Nanobody designs against 3-oxoadipate enol-lactonase 2

The target is 3-oxoadipate enol-lactonase 2, an enzyme from Alphaproteobacteria.

Target sequence: MKHSTSDGTVYQRNGFGPTVVLIHGLGMNRAMWQWQLPSLTKDFDVLTYDLWGHGESSNPPSRPSLRLFSNQLIGLLNEANVTTTGVVGFSIGGMIARRFTYDHPSRLSALAILNSAHDRTQKETEAVQTRADQSRESGPNAMVDAALERWFTHPFRLNNPKTIALVRGWLEANDPMVYPKIYQVFVEGNAELVEMIQSIECPTLVMTSQNDHGNTPEMTHRMADAIPGARSVILPKLMHMALAEDPDQINGHLLAFLRNALKI

Starting nanobody: QVQLQESGGGLVQPGGSLRLSCAASGFTDSGVLLSWVRQAPGEGREWVSSILGYDGESFYAKSVKGRFTIARDNVKNTLYLLMDSLKSDDTAVYYCAKLSLLSSRSFSSWGQGTQVTVSS

In silico complex, binder last:
């Protein structure tokens, strides 16, 4: 059932058991998790929500930052009466999840970071900054075709036009006055997080796809090495949107991790 | 080219206090993260604390939170680490470091370090 917080966060809650919250990626919304929900809701009380400036949630109430998105999440958990939760973050959602873990370590029981950047090189940072500048100068719609080519394998794009159209619709729905400001958080938030992840002490999974060029296997291994006790997983042959393209692989790893970490 | 120079280390008893300083030109630029990192003998480098150049937001490793304070003086271009309630585990060489928010490697530059020794 759809709910709204007093500060304008739209969320849904499904299933029973230990709570897990899912944080979507940049330009998306809570529906991004539709391929995970059938598996996760069998064992977990699953919370999905729209980030500020995305989906049906309000625009950011102040200048976007990882702190602002972490504050959004803690406000949501308080209104939903969630004392502790597993947190699963995808892409920018993985950055938000790391920042939230630093801000509220007692509210977190497990952390899963999916297809999310860590410790970018200067060249990688410049590439992301270029895309952020394009979103400001040309609007987010100008970037959609290139994003879909980076996110899905070519055979998948040919054989699954309904899924591609759905994701395109999400990307095209972004507000051109708001989206570039949030993109800048995706650029700059990476450096903010590099050192603080050493303080993470909860069970942690770091996962990406072999062919995710912005969130590489090397980044995932370095991130897992920096987080005490973390495990890394690399999904063969997949790209950024592996959770939609081959949900069985993502879901298998995610379920195994969450069942173990939340002791069910 | 930014040169970083740490100072203020020394020998102190458990429970004591020290103030570390790091002088450098160019620390005032927006878009940088200023950090303290330490290395005990035989250990890898351990992040201690960071402060954003942009808005002054501060972050701390769990091992030092509540005991250490990072601060920046933009007039003097100086980064500080105020260390209270020191423990033997705090014994290390302390380095300051600058990380560009647009060049997200762990550290892009650091100084020679200053020794802090906490012994009973």
């Amino acid at each position: 059932m759809k709910h709204s917080t007093s500060d304008g966060t739209v969320y849904q809650r499904n299933g029973f058991g230990p709570t897990v919250v899912l944080i979507h990626g940049l330009g998306m919304n809570r529906a991004m998790w539709q391929w995970q929900l059938p598996s996760l809701t069998k064992d977990f009380d699953v919370l999905t929500y729209d980030l500020w400036g995305h989906g049906e949630s309000s625009n950011p109430p102040s200048r976007p930052s990882l702190r602002l998105f972490s504050n959004q999440l803690i406000g949501l958990l308080n209104e939903a009466n969630v004392t502790t939760t597993g947190v699963v973050g995808f892409s920018i959602g993985g950055m938000i999840a790391r920042r939230f873990t630093y801000d509220h370590p007692s509210r977190l029981s497990a952390l899963a970071i999916l297809n999310s950047a860590h410790d970018r090189t200067q060249k990688e940072t410049e590439a992301v900054q270029t895309r952020a500048d394009q979103s400001r100068e040309s609007g987010p719609n100008a970037m959609v075709d290139a994003a879909l080519e980076r996110w899905f394998t070519h055979p998948f794009r040919l054989n699954n036009p309904k899924t591609i159209a759905l994701v395109r619709g999400w990307l095209e729905a972004n507000d051109p006055m708001v989206y570039p400001k949030i993109y800048q958080v995706f650029v700059e938030g990476n450096a903010e997080l590099v050192e603080m992840i050493q303080s993470i002490e909860c069970p942690t999974l770091v996962m990406t796809s072999q062919n995710d060029h912005g969130n590489t296997p090397e980044m995932t291994h370095r991130m897992a090495d920096a987080i005490p006790g973390a495990r890394s997983v690399i999904l063969p042959k997949l790209m950024h949107m592996a959770l939609a393209e081959d949900p069985d692989q993502i879901n298998g790893h995610l379920l195994a991790f969450l069942r173990n970490a939340l002791k069910i | 080219q930014v040169q970083l120079q740490e100072s203020g280390g020394g020998l102190v008893q458990p429970g004591g206090s020290l103030r570390l300083s790091c002088a450098a030109s160019g620390f005032t630029d927006s878009g940088v993260l200023l950090s303290w990192v330490r290395q005990a003998p035989g250990e890898g480098r351990e992040w201690v604390s960071s402060i954003l150049g942009y808005d002054g937001e501060s972050f701390y490793a769990k091992s030092v939170k509540g005991r250490f304070t990072i601060a920046r003086d933009n007039v003097k271009n100086t980064l500080y680490l105020l260390m209270d309630s020191l423990k033997s585990d705090d014994t290390a060489v302390y380095y300051c470091a600058k990380l560009s928010l647009l060049s997200s490697r762990s550290f892009s530059s650091w100084g020679q370090g200053t020794q802090v020794t906490v012994s009973s």

The site is largely helical and rich in charged residues, including the target's R67, R99, E188, E192 and E195. Numbering runs sequentially along each chain rather than by an antibody scheme. All structures here are computed, so every effect on binding is a prediction, not a measurement. Each design modifies the baseline, the best design so far, and its swaps are dropped unless stated otherwise.

Problem: In the binder's CDR2, F59 rests against target R99, Y102, E192 and M196. What does F59I do?

Solution: It is expected to hurt. The model cannot place this design reliably. A branched side chain probably cannot cover the surface that the flat ring does.

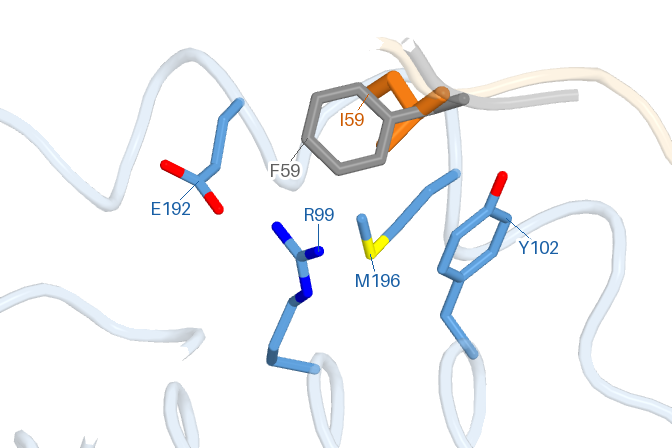
F59I beside target R99, Y102, E192 and M196, with the old side chain gray, the new one orange and target residues blue. The close-ups each come from a single predicted structure, whose polar contacts are dashed; only those that persist from model to model count as bonds in the text.

Problem: How does F59V fare in the same patch?

Solution: It underperforms in silico, again without a dependable pose. Hydrophobicity alone seems insufficient here.

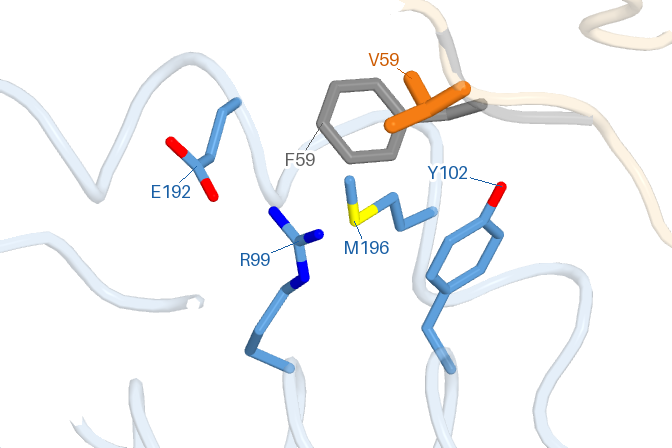
F59V with target R99, Y102, E192 and M196.

Problem: R105 in CDR3 forms a salt bridge with target D119 but lies near the positive target R222. What follows from R105D?

Solution: The design is a poorer predicted binder, and its placement is uncertain. Aspartate may repel target D119.

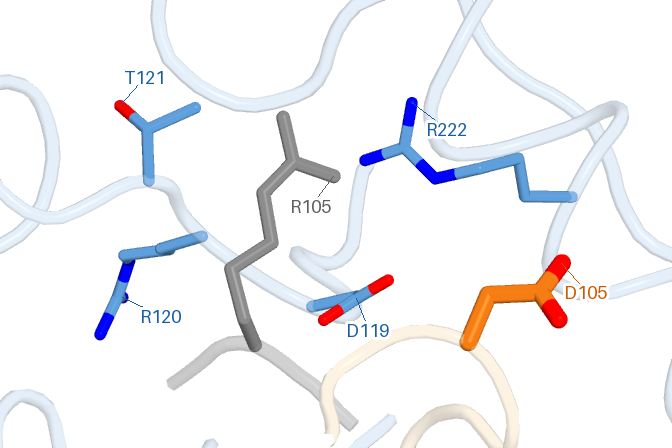
R105D laid onto the baseline's pose, with target D119, R120, T121 and R222.

Problem: What if R105H replaces that same bridging arginine?

Solution: Predicted binding holds about level. The salt bridge goes, and H105 makes a backbone-to-backbone hydrogen bond with target R120, suggesting that the bridge is dispensable.

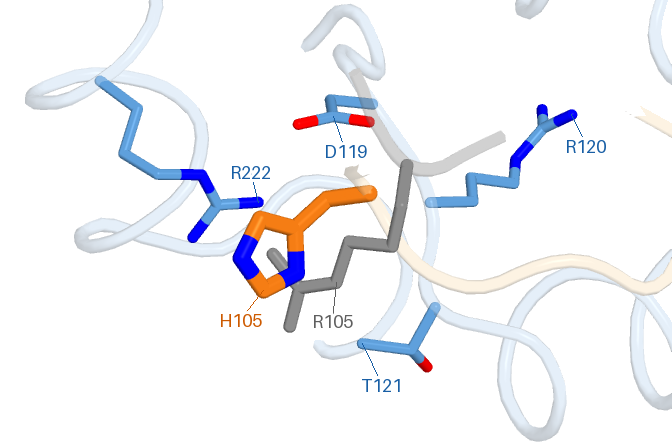
R105H with target D119, R120, T121 and R222.

Problem: S104 in CDR3 lies against target A191. Does S104H matter?

Solution: The prediction hardly moves. Histidine only grazes target R120 and Q122, so its extra bulk apparently adds little.

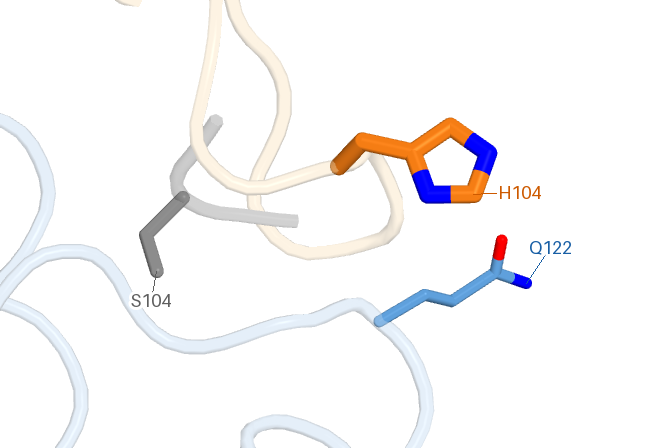
S104H near target Q122, with the old binder laid onto the new pose.

Problem: S58 in CDR2 just brushes target Y102. What about S58T?

Solution: It performs much like the baseline in silico. Threonine stays equally peripheral, although binder R105 gains a backbone hydrogen bond with target R120.

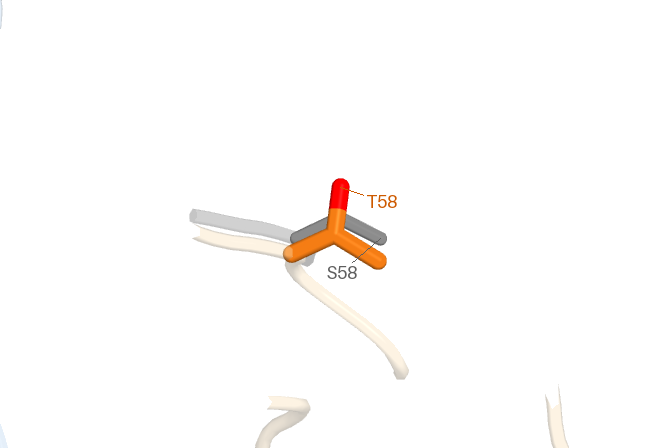
S58T, with no target residue near enough to draw.

Problem: Y54 in CDR2 leans on target R63 and hydrogen-bonds to it, while S106 in CDR3 has no lasting contact. How does Y54N/S106G fare?

Solution: The pair is expected to hurt, and no reliable pose emerges. Losing the ring or loosening CDR3 with glycine could be responsible.

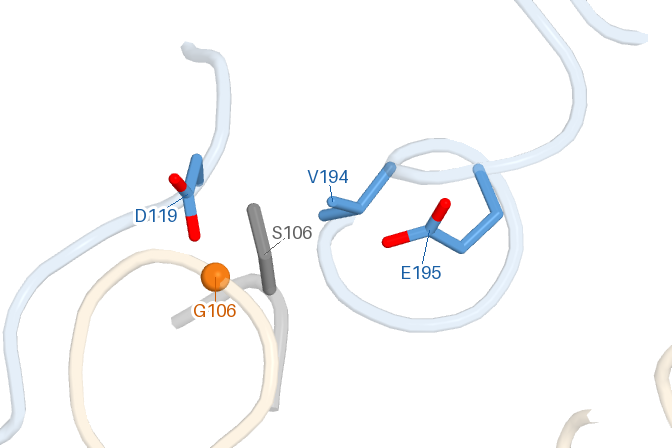
S106G with target D119, V194 and E195.

Problem: D55 in CDR2 forms a salt bridge with target R67. L102 in CDR3 touches target T125 and hydrogen-bonds to it through the backbone. What does D55P/L102T do?

Solution: It far outperforms the start in silico and becomes the baseline. P55 has no steady partner, and T102 meets target E188. Binder W47 and S104 gain contacts with target Q198 and Q122 respectively, and binder R105 is no longer close to target R222. Proline may stiffen CDR2 while threonine resettles CDR3, but neither swap can be credited alone.

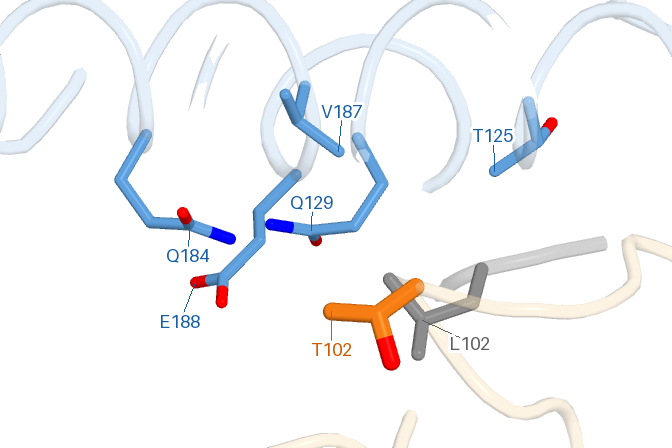
L102T with target T125, Q129, Q184, V187 and E188.

Problem: L52 in CDR2 skims target E192. What happens with L52F?

Solution: The design is a far poorer predicted binder. F52 presses on target E192 and binder T102 shifts from target E188 to T125, while binder F59 and Y54 lose their packing on target E192 and R63 respectively. The larger ring probably displaces its neighbours.

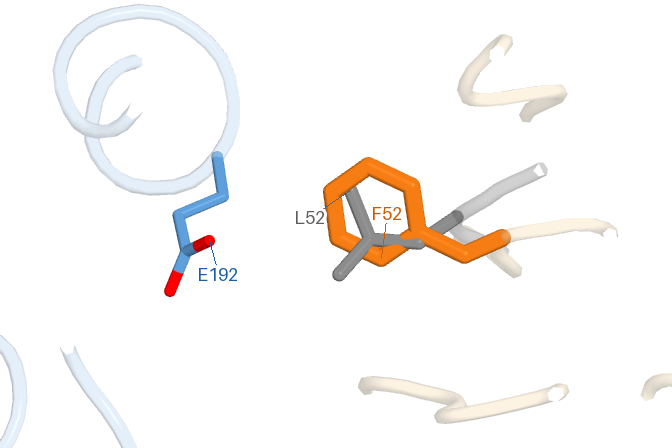
L52F with target E192.

Problem: L101 in CDR3 sits against target E188. How does L101V compare?

Solution: It comes out about even in silico. Valine touches target A191 instead. Hydrogen bonds appear to target R63 and D119, but packing on target Q122, E188 and Q198 goes, and binder R105 nears target R222 again. These changes plausibly cancel.

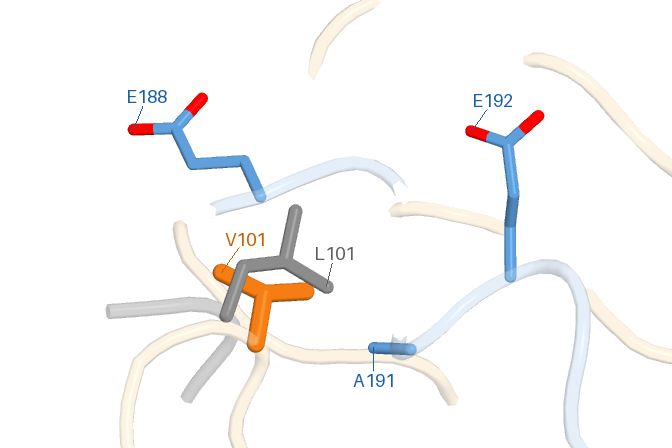
L101V with target E188, A191 and E192.

Problem: Binder Y54 rests on target R63. What is the effect of Y54W?

Solution: The swap is expected to help and joins the baseline. Tryptophan keeps the same partner, and its broader ring may suit arginine's flat, positive end better.

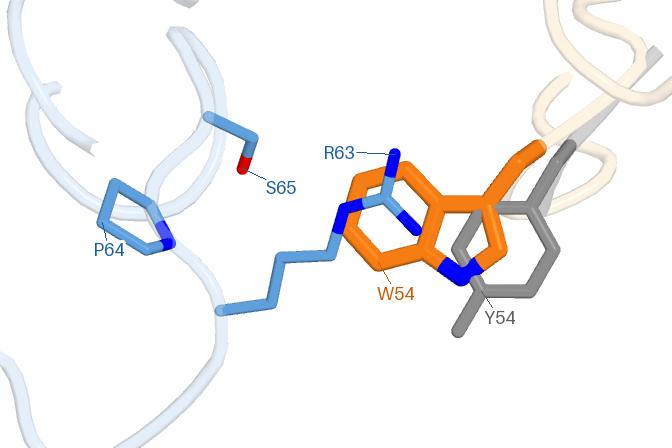
Y54W with target R63, P64 and S65.

Problem: In this baseline, E57 of CDR2 forms a salt bridge with target R99 and lies near the acidic target D103. What does E57D change?

Solution: It gives a far better predicted binder and is carried forward. D57 nestles against target R67 and bridges to both R67 and R99. The shorter acid likely serves the arginines while staying clear of target D103.

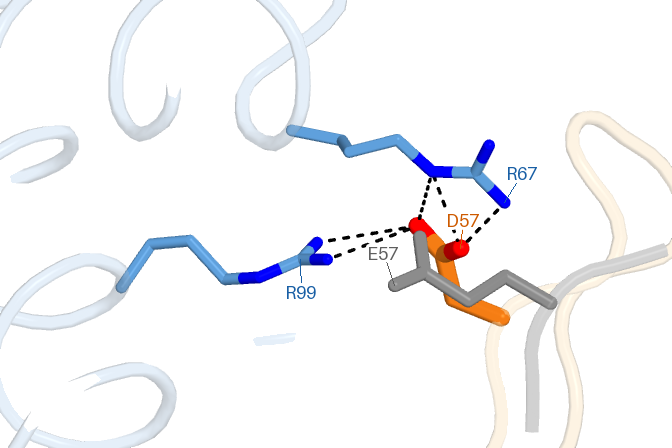
E57D with target R67 and R99.

Problem: Binder D57 pairs with target R67 and R99, while binder S106 has no steady partner. What comes of D57E/S106G?

Solution: It underperforms by a wide margin in silico. E57 keeps the bridges but approaches target D103, and G106 remains unengaged. Binder L52 and F59 lose target E192, and binder W54 loses a contact with target S65. Undoing E57D is the likely main cause.

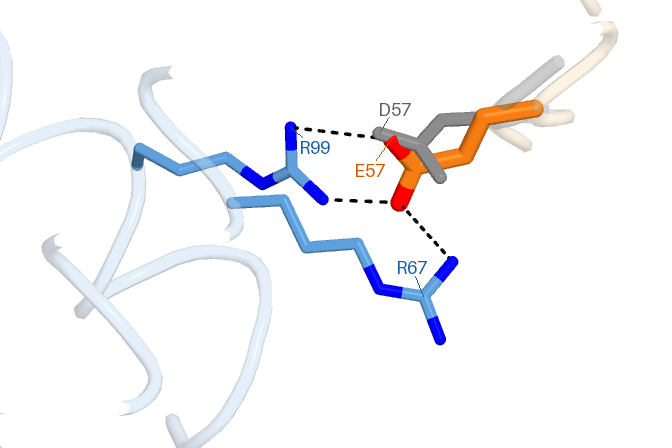
D57E with target R67 and R99.

Problem: Binder W54 covers target R63 and S65, and binder D57 holds its salt bridges. How does W54E/D57E do?

Solution: It is expected to hurt greatly. E54 finds no stable contact, E57 keeps the bridges but nears target E192, and binder L101 leaves target E188. Lost ring packing and charge repulsion may both contribute.

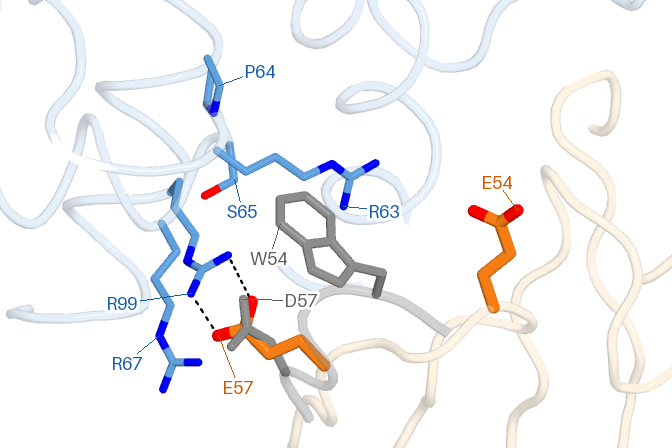
W54E/D57E with target R63, P64, S65, R67 and R99.

Problem: L33 in CDR1 lightly touches target A191 and E192, while binder D57 engages target R67 and R99. What about L33A/D57E?

Solution: This is a much poorer predicted binder. A33 meets target A191, and binder L99 gains target A191 and V194. E57 retains the bridges without nestling against target R67, and binder W54 loses target S65. Since glutamate can make the same bridges, aspartate's advantage probably lies in fit.

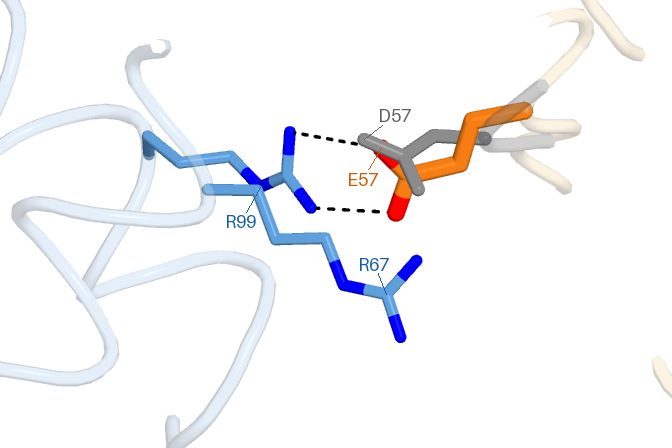
D57E with target R67 and R99.

Problem: L99 in CDR3 makes only glancing contact with target A191. Does L99I make a difference?

Solution: Predicted binding is essentially unchanged. Isoleucine touches target A191 just as faintly, which may be why its branching matters little.

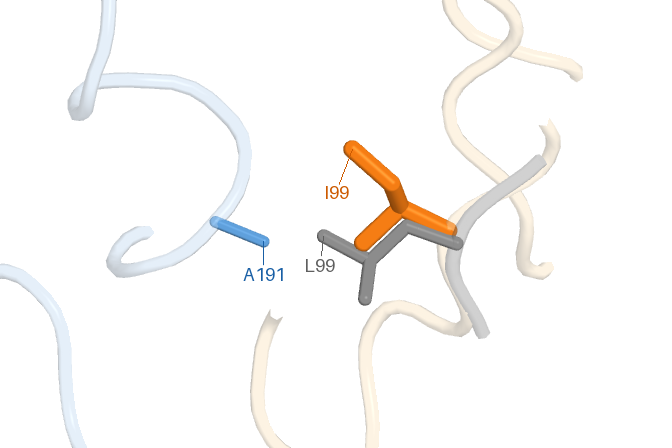
L99I with target A191.

Problem: Binder D57 bridges to target R67 and R99, and binder L101 lies on target E188. What does D57K/L101H do?

Solution: It underperforms severely in silico, with no trustworthy pose. Lysine would probably repel the arginines, though the histidine's share cannot be separated.

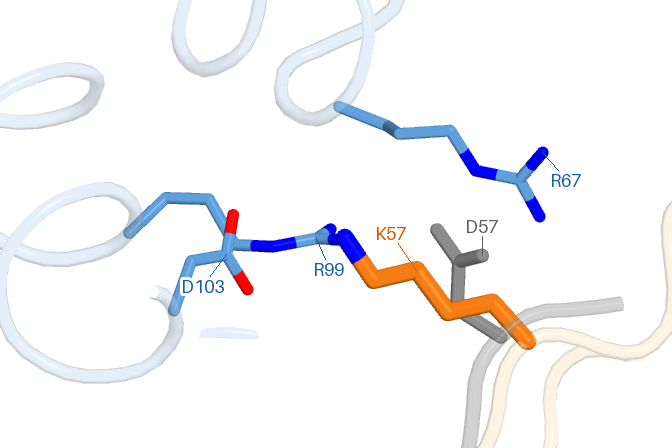
D57K laid onto the baseline's pose, with target R67, R99 and D103.

The best design overall carries Y54W/D55P/E57D/L102T. It is a far better predicted binder than the start, and its interface is modelled with confidence.

Final nanobody: QVQLQESGGGLVQPGGSLRLSCAASGFTDSGVLLSWVRQAPGEGREWVSSILGWPGDSFYAKSVKGRFTIARDNVKNTLYLLMDSLKSDDTAVYYCAKLSLTSSRSFSSWGQGTQVTVSS

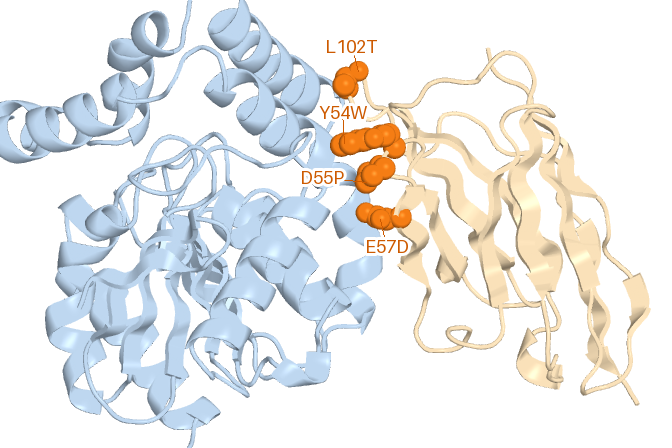
The final complex, with the target pale blue, the binder pale orange and the Y54W/D55P/E57D/L102T side chains as orange spheres.

The predictions favor an interface built around the binder's CDR2: a short acid at 57 for target R67 and R99, a broad aromatic at 54 for target R63 and S65, and phenylalanine at 59 for target R99, Y102, E192 and M196. Binder P55 and T102 are favored together, with their separate effects unknown.

The framework also contributes, though it is not varied here. Its W47 lies on target E195, M196 and Q198, its Y60 backbone hydrogen-bonds to target Y102, and its K62 pairs with target E201. In CDR3, L101 meets target E188 and S104 hydrogen-bonds to target T125, but this loop appears more tolerant, accepting L99I, L101V, S104H or R105H with little predicted change.

On the binder, the predictions argue against a bulky ring at 52, smaller branched side chains at 59, the longer glutamate at 57 and aspartate at 105. Paired swaps also caution, less directly, against removing the ring at 54 or placing a positive charge at 57.